Editing an antibody against a Haladaptatus DUF7344 protein

The surface this antibody Fv covers on the DUF7344 domain-containing protein from Haladaptatus is largely helical. It mixes aromatic and charged side chains and extends into the loops on either side of the last helix. None of these binders has been made or tested, so all structures and binding effects are predictions.

Target, possibly one domain of the full protein: MGNDSEDILYEILLDTSLDDDVYRALSSTPRRYTLYTLLEWDRISLDELADVLTGWLYASEYRMATAEDREQLLAELQRQHIRMLRKSGLVDYDPREELLVKPEFSPSVTRLLHWALKNEYGN

Starting antibody: VH: EVQLVQSGAEVKKPGSSVKVSCKASGYTYSLEISHWVRQAPGQGLEWIGEIFLYDGDTKYNQKFKDRATLTVDKSTSTAYMELSSLRSEDTAVYYCARLLLSIFRPLEYVWGQGTLVTVSS VL: DIQMTQSPSSVSASVGDRVTITCKASQSIGNWLAWYQQKPGKSPKLLIYKASNLASGVPSRFSDSGSGTDFTLTISSLQPEDFATYFCQQDLINPWTFGGGTKVEIK

Predicted complex (target, then binder):
Amino acid sequence: MGNDSEDILYEILLDTSLDDDVYRALSSTPRRYTLYTLLEWDRISLDELADVLTGWLYASEYRMATAEDREQLLAELQRQHIRMLRKSGLVDYDPREELLVKPEFSPSVTRLLHWALKNEYGN
Amino acid sequence: EVQLVQSGAEVKKPGSSVKVSCKASGYTYSLEISHWVRQAPGQGLEWIGEIFLYDGDTKYNQKFKDRATLTVDKSTSTAYMELSSLRSEDTAVYYCARLLLSIFRPLEYVWGQGTLVTVSS
Amino acid sequence: DIQMTQSPSSVSASVGDRVTITCKASQSIGNWLAWYQQKPGKSPKLLIYKASNLASGVPSRFSDSGSGTDFTLTISSLQPEDFATYFCQQDLINPWTFGGGTKVEIK
Repeated sequence: MGNDSEDILYEILLDTSLDDDVYRALSSTPRRYTLYTLLEWDRISLDELADVLTGWLYASEYRMATAEDREQLLAELQRQHIRMLRKSGLVDYDPREELLVKPEFSPSVTRLLHWALKNEYGN
Repeated sequence: EVQLVQSGAEVKKPGSSVKVSCKASGYTYSLEISHWVRQAPGQGLEWIGEIFLYDGDTKYNQKFKDRATLTVDKSTSTAYMELSSLRSEDTAVYYCARLLLSIFRPLEYVWGQGTLVTVSS
Repeated sequence: DIQMTQSPSSVSASVGDRVTITCKASQSIGNWLAWYQQKPGKSPKLLIYKASNLASGVPSRFSDSGSGTDFTLTISSLQPEDFATYFCQQDLINPWTFGGGTKVEIK
């Protein structure tokens, strides 16, 4: 078994050539946790996503999230996060169903999300 | 609960190949990576490589790149490690390990029971 | 590759003793250090990940201190089930690399 030098170079370039929009999408905790949820469930409604993110983002503060916390997060999802995630190609969104769906991720995206999620644990 | 069950011990002659299997039960995760590590008698642990179960993408320790092949059968949740051109210094216990990442569960590194491979003339 | 240097290679101790094991990385690994326990004939068991985090089900007598290059595993009061070999591991950069191990033996 062997790769010629062109195949090896392509693999290196692919690993280093993620779109700026992907990095921009990952700069926000709600957007990262949206992606982690989709990796687990493949699809989620916007209403369910708001519940999941509200619970997760406030769990470490030893308090229950308020209805106001949820409404603010839902508004942020609708106003900016879904658009950012769609622009990066990381989420497909059906506005009629208000449904987020995981697209097929490239190996580079999948490895980046692996490292991001691993970094979320602890500390 | 996730368990990793490996294939049984093997005795091999120098120059041959071995293929070790590692079957998981009780789960499926999108970000699961299967790692392979070996431990020679009385020695430390040495990483062979990893395979991303989602898409079959592999990374190898350069020491093993020309002799090791990692594969996965997603339908059975089974990972495989094949090592060719065996030498006596390849005698070791071979482990699979999986890093299970999910926002809904604590971090887990799950290890198989190990597979003894003995290479002798 | 990042070399992991672990010391001591062995410790003789009694039940109730405080045991410390050190691990040094050849370059900074931040907090990407794990500790494993391994008993004879058994696979490694994760004790600590990302330097300071106890794995699920691991007793609180196990702890880690340090970051960057120098790390210390402490067993605050040794129990009979703690006689085993302990390894540190860095998982910042492939290949994974492991310390040489520390065997904790009954005195």

HC and LC mark the binder's heavy and light chains, each numbered sequentially rather than by an antibody scheme. Residues without a chain label belong to the target. Each design is made from the running best, initially the starting antibody.

1. Is LC K50T a good idea or a bad idea for binding? Neither, really: predicted binding holds steady. The CDR-L2 lysine hydrogen-bonds to the backbone of N119 and Y121, whereas threonine only grazes Y121 and G122. New hydrogen bonds from HC Y27 to E40 and HC Y54 to the F105 backbone may compensate. The lysine stays.

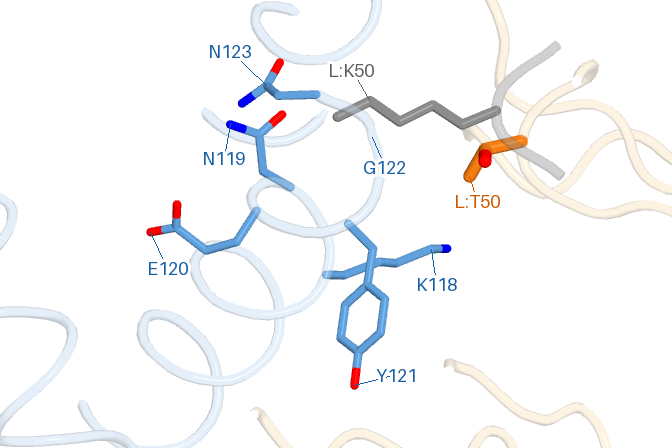
LC K50T beside N119, Y121 and G122, with the old side chain gray, the new one orange and target residues blue. Throughout, dashed lines are the polar contacts of just the one model drawn; only those that persist from model to model count as bonds in the text.

2. Does HC L31N/F104Q with LC K50N make a better, worse or equivalent binder? A far worse one, by prediction, and it is dropped. Beforehand, HC L31 rests against L39, H114 and L117, HC F104 against E40, W41 and V52, and LC K50 bonds to the target's backbone. The variant cannot be placed reliably. Making two hydrophobic contacts polar is a plausible cause, but no edit is isolated.

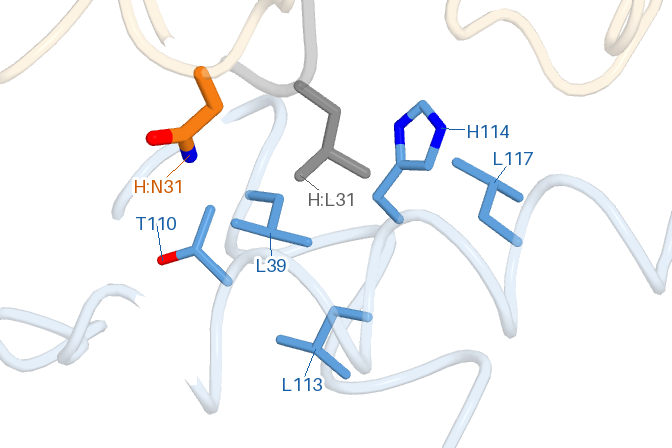
HC L31N, overlaid on the earlier pose, near L39, H114 and L117.

3. Does HC I103E/Y109F with LC L92I improve binding, or is it a liability? It is a severe predicted liability and is discarded. In the running best, HC I103 lies against Y33 and Y36, while HC Y109 brushes K118 and LC L92 brushes W115. No dependable pose emerges afterward. A charge forced against aromatic rings may be costly, though the other edits could contribute.

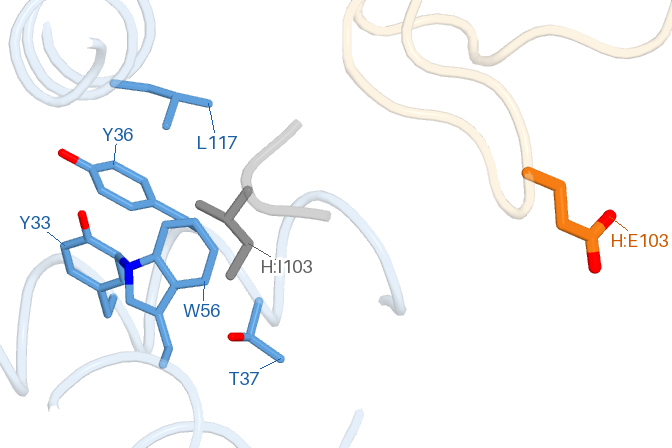
HC I103E, overlaid on the earlier pose, near Y33, Y36 and W56.

4. Would one expect LC Y49F to bind less well than the running best? No, comparable binding is expected. This framework position loses its hydroxyl and goes from skimming Y121 to resting against it. Neither that contact nor new hydrogen bonds elsewhere bring a clear gain, so tyrosine remains.

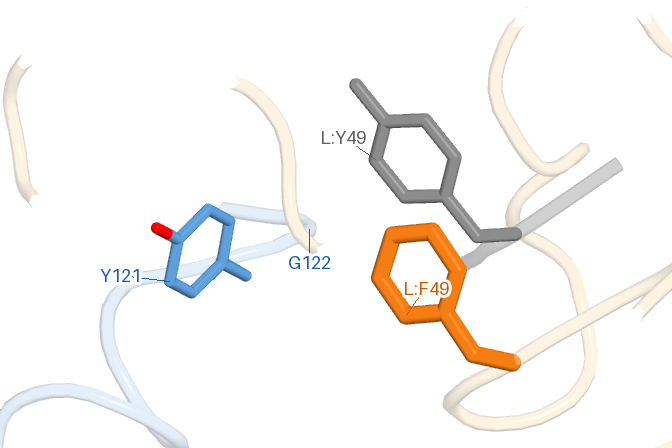
LC Y49F beside Y121 and G122.

5. Would HC L99E be a step backward? No, it is a predicted step forward and becomes the running best. The CDR-H3 leucine simply leans on K118, whereas glutamate forms a salt bridge with it. Pairing the lysine's positive charge probably suits this spot better than nonpolar contact alone.

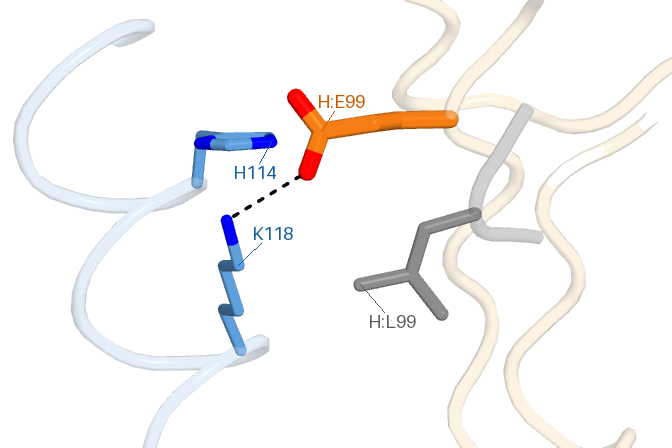
HC L99E beside H114 and K118.

6. What about LC I93N, good idea or bad? Neither, as modelled binding stays level. Neither isoleucine nor asparagine keeps a lasting target contact at this CDR-L3 position. LC K50 gains a hydrogen bond to N123 without evident benefit, and the edit is left behind.

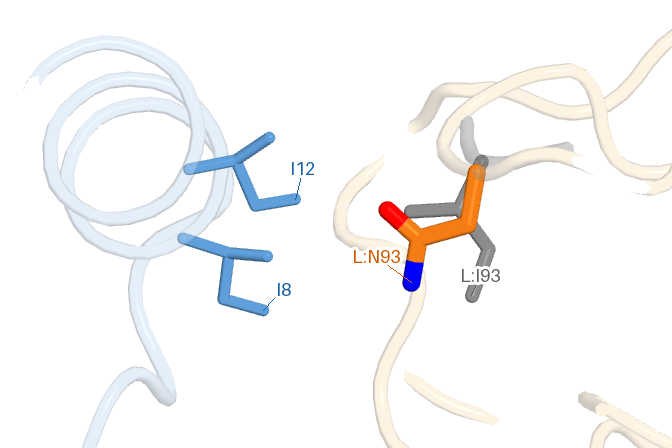
LC I93N with I8 and I12.

7. Is the LC N53H variant better, worse or equivalent? Equivalent, by prediction, and it is not kept. Both residues sit against G122, which has no side chain to favor either. Added contacts from LC K50 to Y121 and the LC D91 backbone to K118 make no apparent difference.

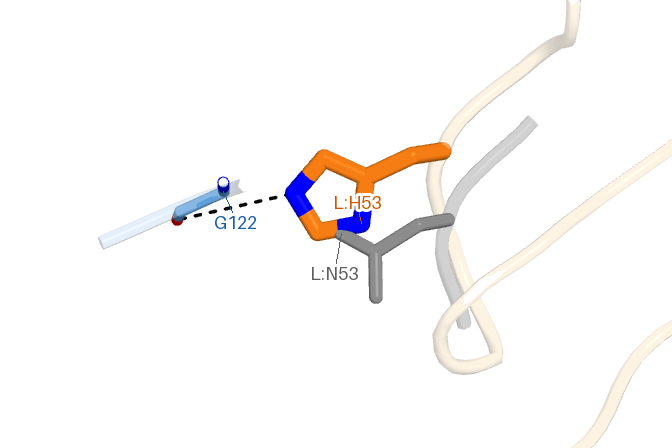
LC N53H beside G122.

8. Does LC S28D help binding, or is it a liability? Neither; its computed effect is neutral. The CDR-L1 serine hardly reaches D4, while aspartate contacts D4 and S5. Placing one acid near another may cancel the value of the closer fit. Serine stays.

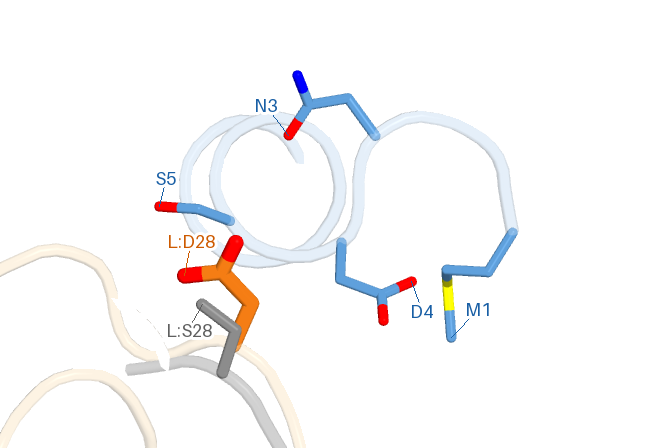
LC S28D near D4 and S5.

9. Would one anticipate weaker binding from HC I103F? No, similar binding is predicted. Phenylalanine keeps the contacts with Y33 and Y36 and adds W56 and L117, while HC F104 also reaches W56. This patch seems to accept a larger hydrophobic group without rewarding it, and isoleucine is retained.

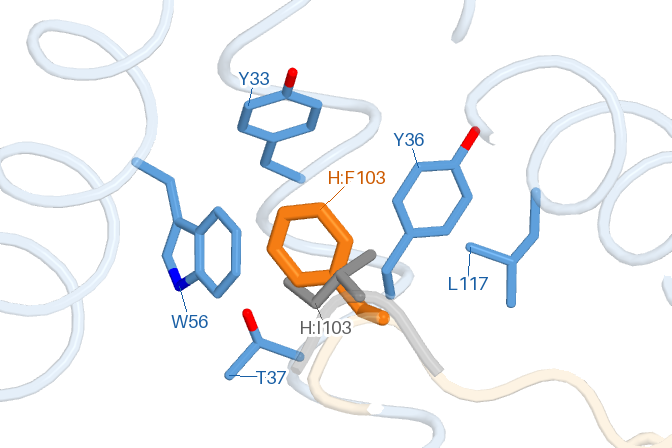
HC I103F among Y33, Y36, W56 and L117.

10. Would HC L101H set this binder back? Yes, predicted binding worsens sharply, so leucine stays. The leucine nestles among H114, L117, K118 and Y121, while histidine holds only L117 and K118. HC L107 also loses Y121, although the HC I103 backbone gains a hydrogen bond to it. A flat, polar ring probably fits poorly where a branched, nonpolar chain sits.

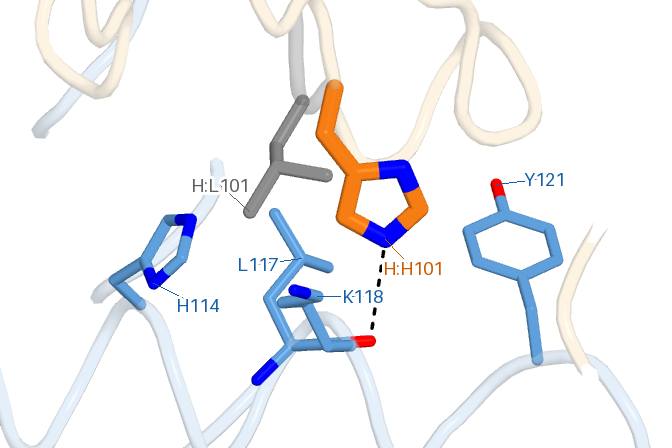
HC L101H among H114, L117, K118 and Y121.

11. Is LC L92I on its own a good idea or a bad one? Neither: predicted binding barely moves, and the edit is not adopted. Leucine now lies against I8, and the similarly sized isoleucine does too. This points toward the HC edits as the trouble in design 3, though the running best has since changed.

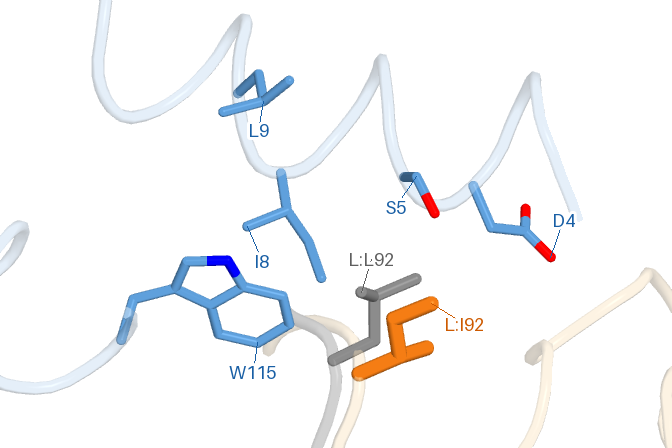
LC L92I near D4, I8 and W115.

12. How does HC Y54L/D55M/F104Y compare: better, worse or equivalent? Equivalent in modelled binding, so the running best stands. HC L54 gives up tyrosine's hydrogen bonds to K102 and the F105 backbone, along with its T110 contact. HC M55 keeps P107 and adds T110. HC Y104 still meets E40, W41 and V52, and adds a hydrogen bond to T37. Gains and losses may balance.

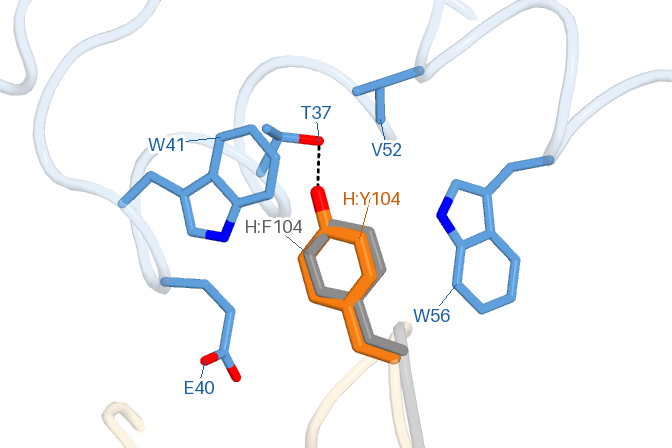
HC F104Y beside T37, E40, W41 and V52.

13. Does HC Y27W/S30G/F52Y improve binding, or is it a liability? It improves predicted binding and becomes the running best. In CDR-H1, HC W27 loses tyrosine's hydrogen bond to E40, while HC G30 trades serine's L39 contact for a backbone hydrogen bond to E40. In CDR-H2, HC Y52 preserves the ring's contacts with T110, R111 and H114 and adds hydrogen bonds to the latter two. Elsewhere, HC E99 gains H114, LC K50 adds a bond to N119, and HC L31 leaves L39. The new hydrogen bonds may explain the gain, but no single edit can claim it.

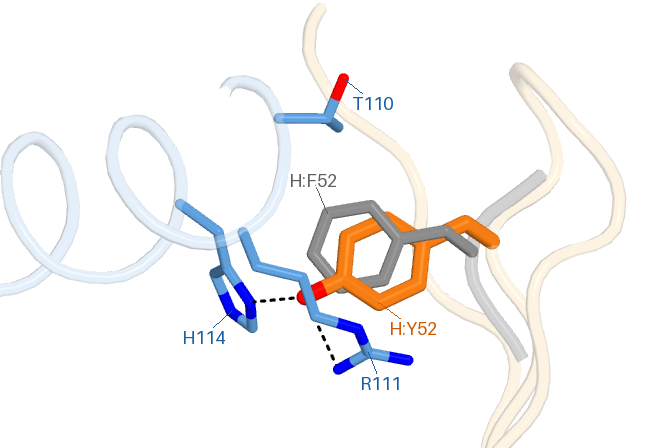
HC F52Y beside T110, R111 and H114.

14. Would one expect the reversal HC W27Y to bind less well than the running best? No, better binding is expected, and the edit is kept. Neither residue holds a steady target contact here, so contacts do not explain the result. It does suggest that the previous gain comes from HC S30G, HC F52Y or both.

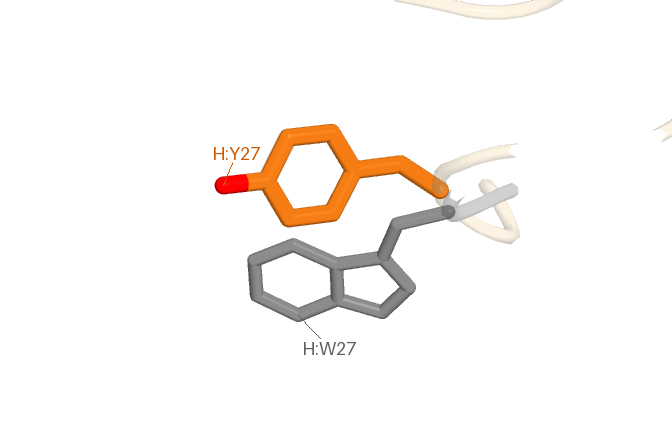
HC W27Y, with no target residue close enough to draw.

Design 14 is the best overall. It carries HC S30G/F52Y/L99E with an unchanged LC, has a confidently modelled interface, and is predicted to bind far better than the start.

Final antibody: VH: EVQLVQSGAEVKKPGSSVKVSCKASGYTYGLEISHWVRQAPGQGLEWIGEIYLYDGDTKYNQKFKDRATLTVDKSTSTAYMELSSLRSEDTAVYYCARELLSIFRPLEYVWGQGTLVTVSS VL: DIQMTQSPSSVSASVGDRVTITCKASQSIGNWLAWYQQKPGKSPKLLIYKASNLASGVPSRFSDSGSGTDFTLTISSLQPEDFATYFCQQDLINPWTFGGGTKVEIK

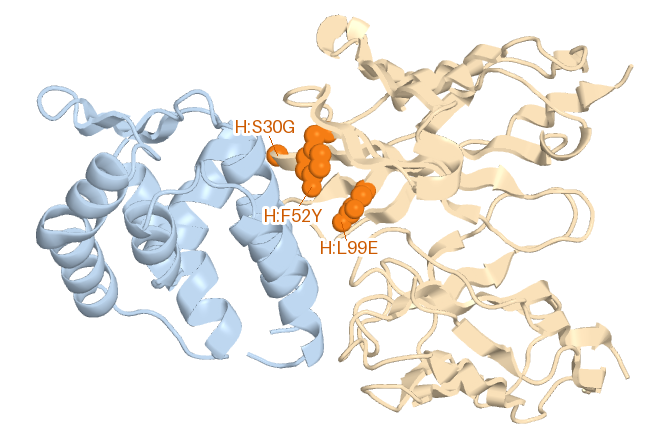
The final complex, with the target pale blue, the binder pale orange and side chains that differ from the start as orange spheres.

What does this target want from a binder? The predictions favor acidic partners for the charges on its last helix: HC E99 and LC D91 for K118, and HC E50 and HC D57 for R111. They also favor glycine at HC 30, whose backbone bonds to E40, together with tyrosine at HC 52, which bonds to R111 and H114, though their separate shares are unknown.

Alongside these polar contacts, the predictions favor leucine at HC 101 among H114, L117, K118 and Y121, a hydrophobic residue at HC 103 against Y36, and an aromatic ring at HC 104 against W41. They argue against histidine at HC 101 and, less certainly because those edits come in groups, against polar or charged replacements at HC 31, 103 and 104. The single LC edits tried change little, and extra contact alone does not ensure better predicted binding.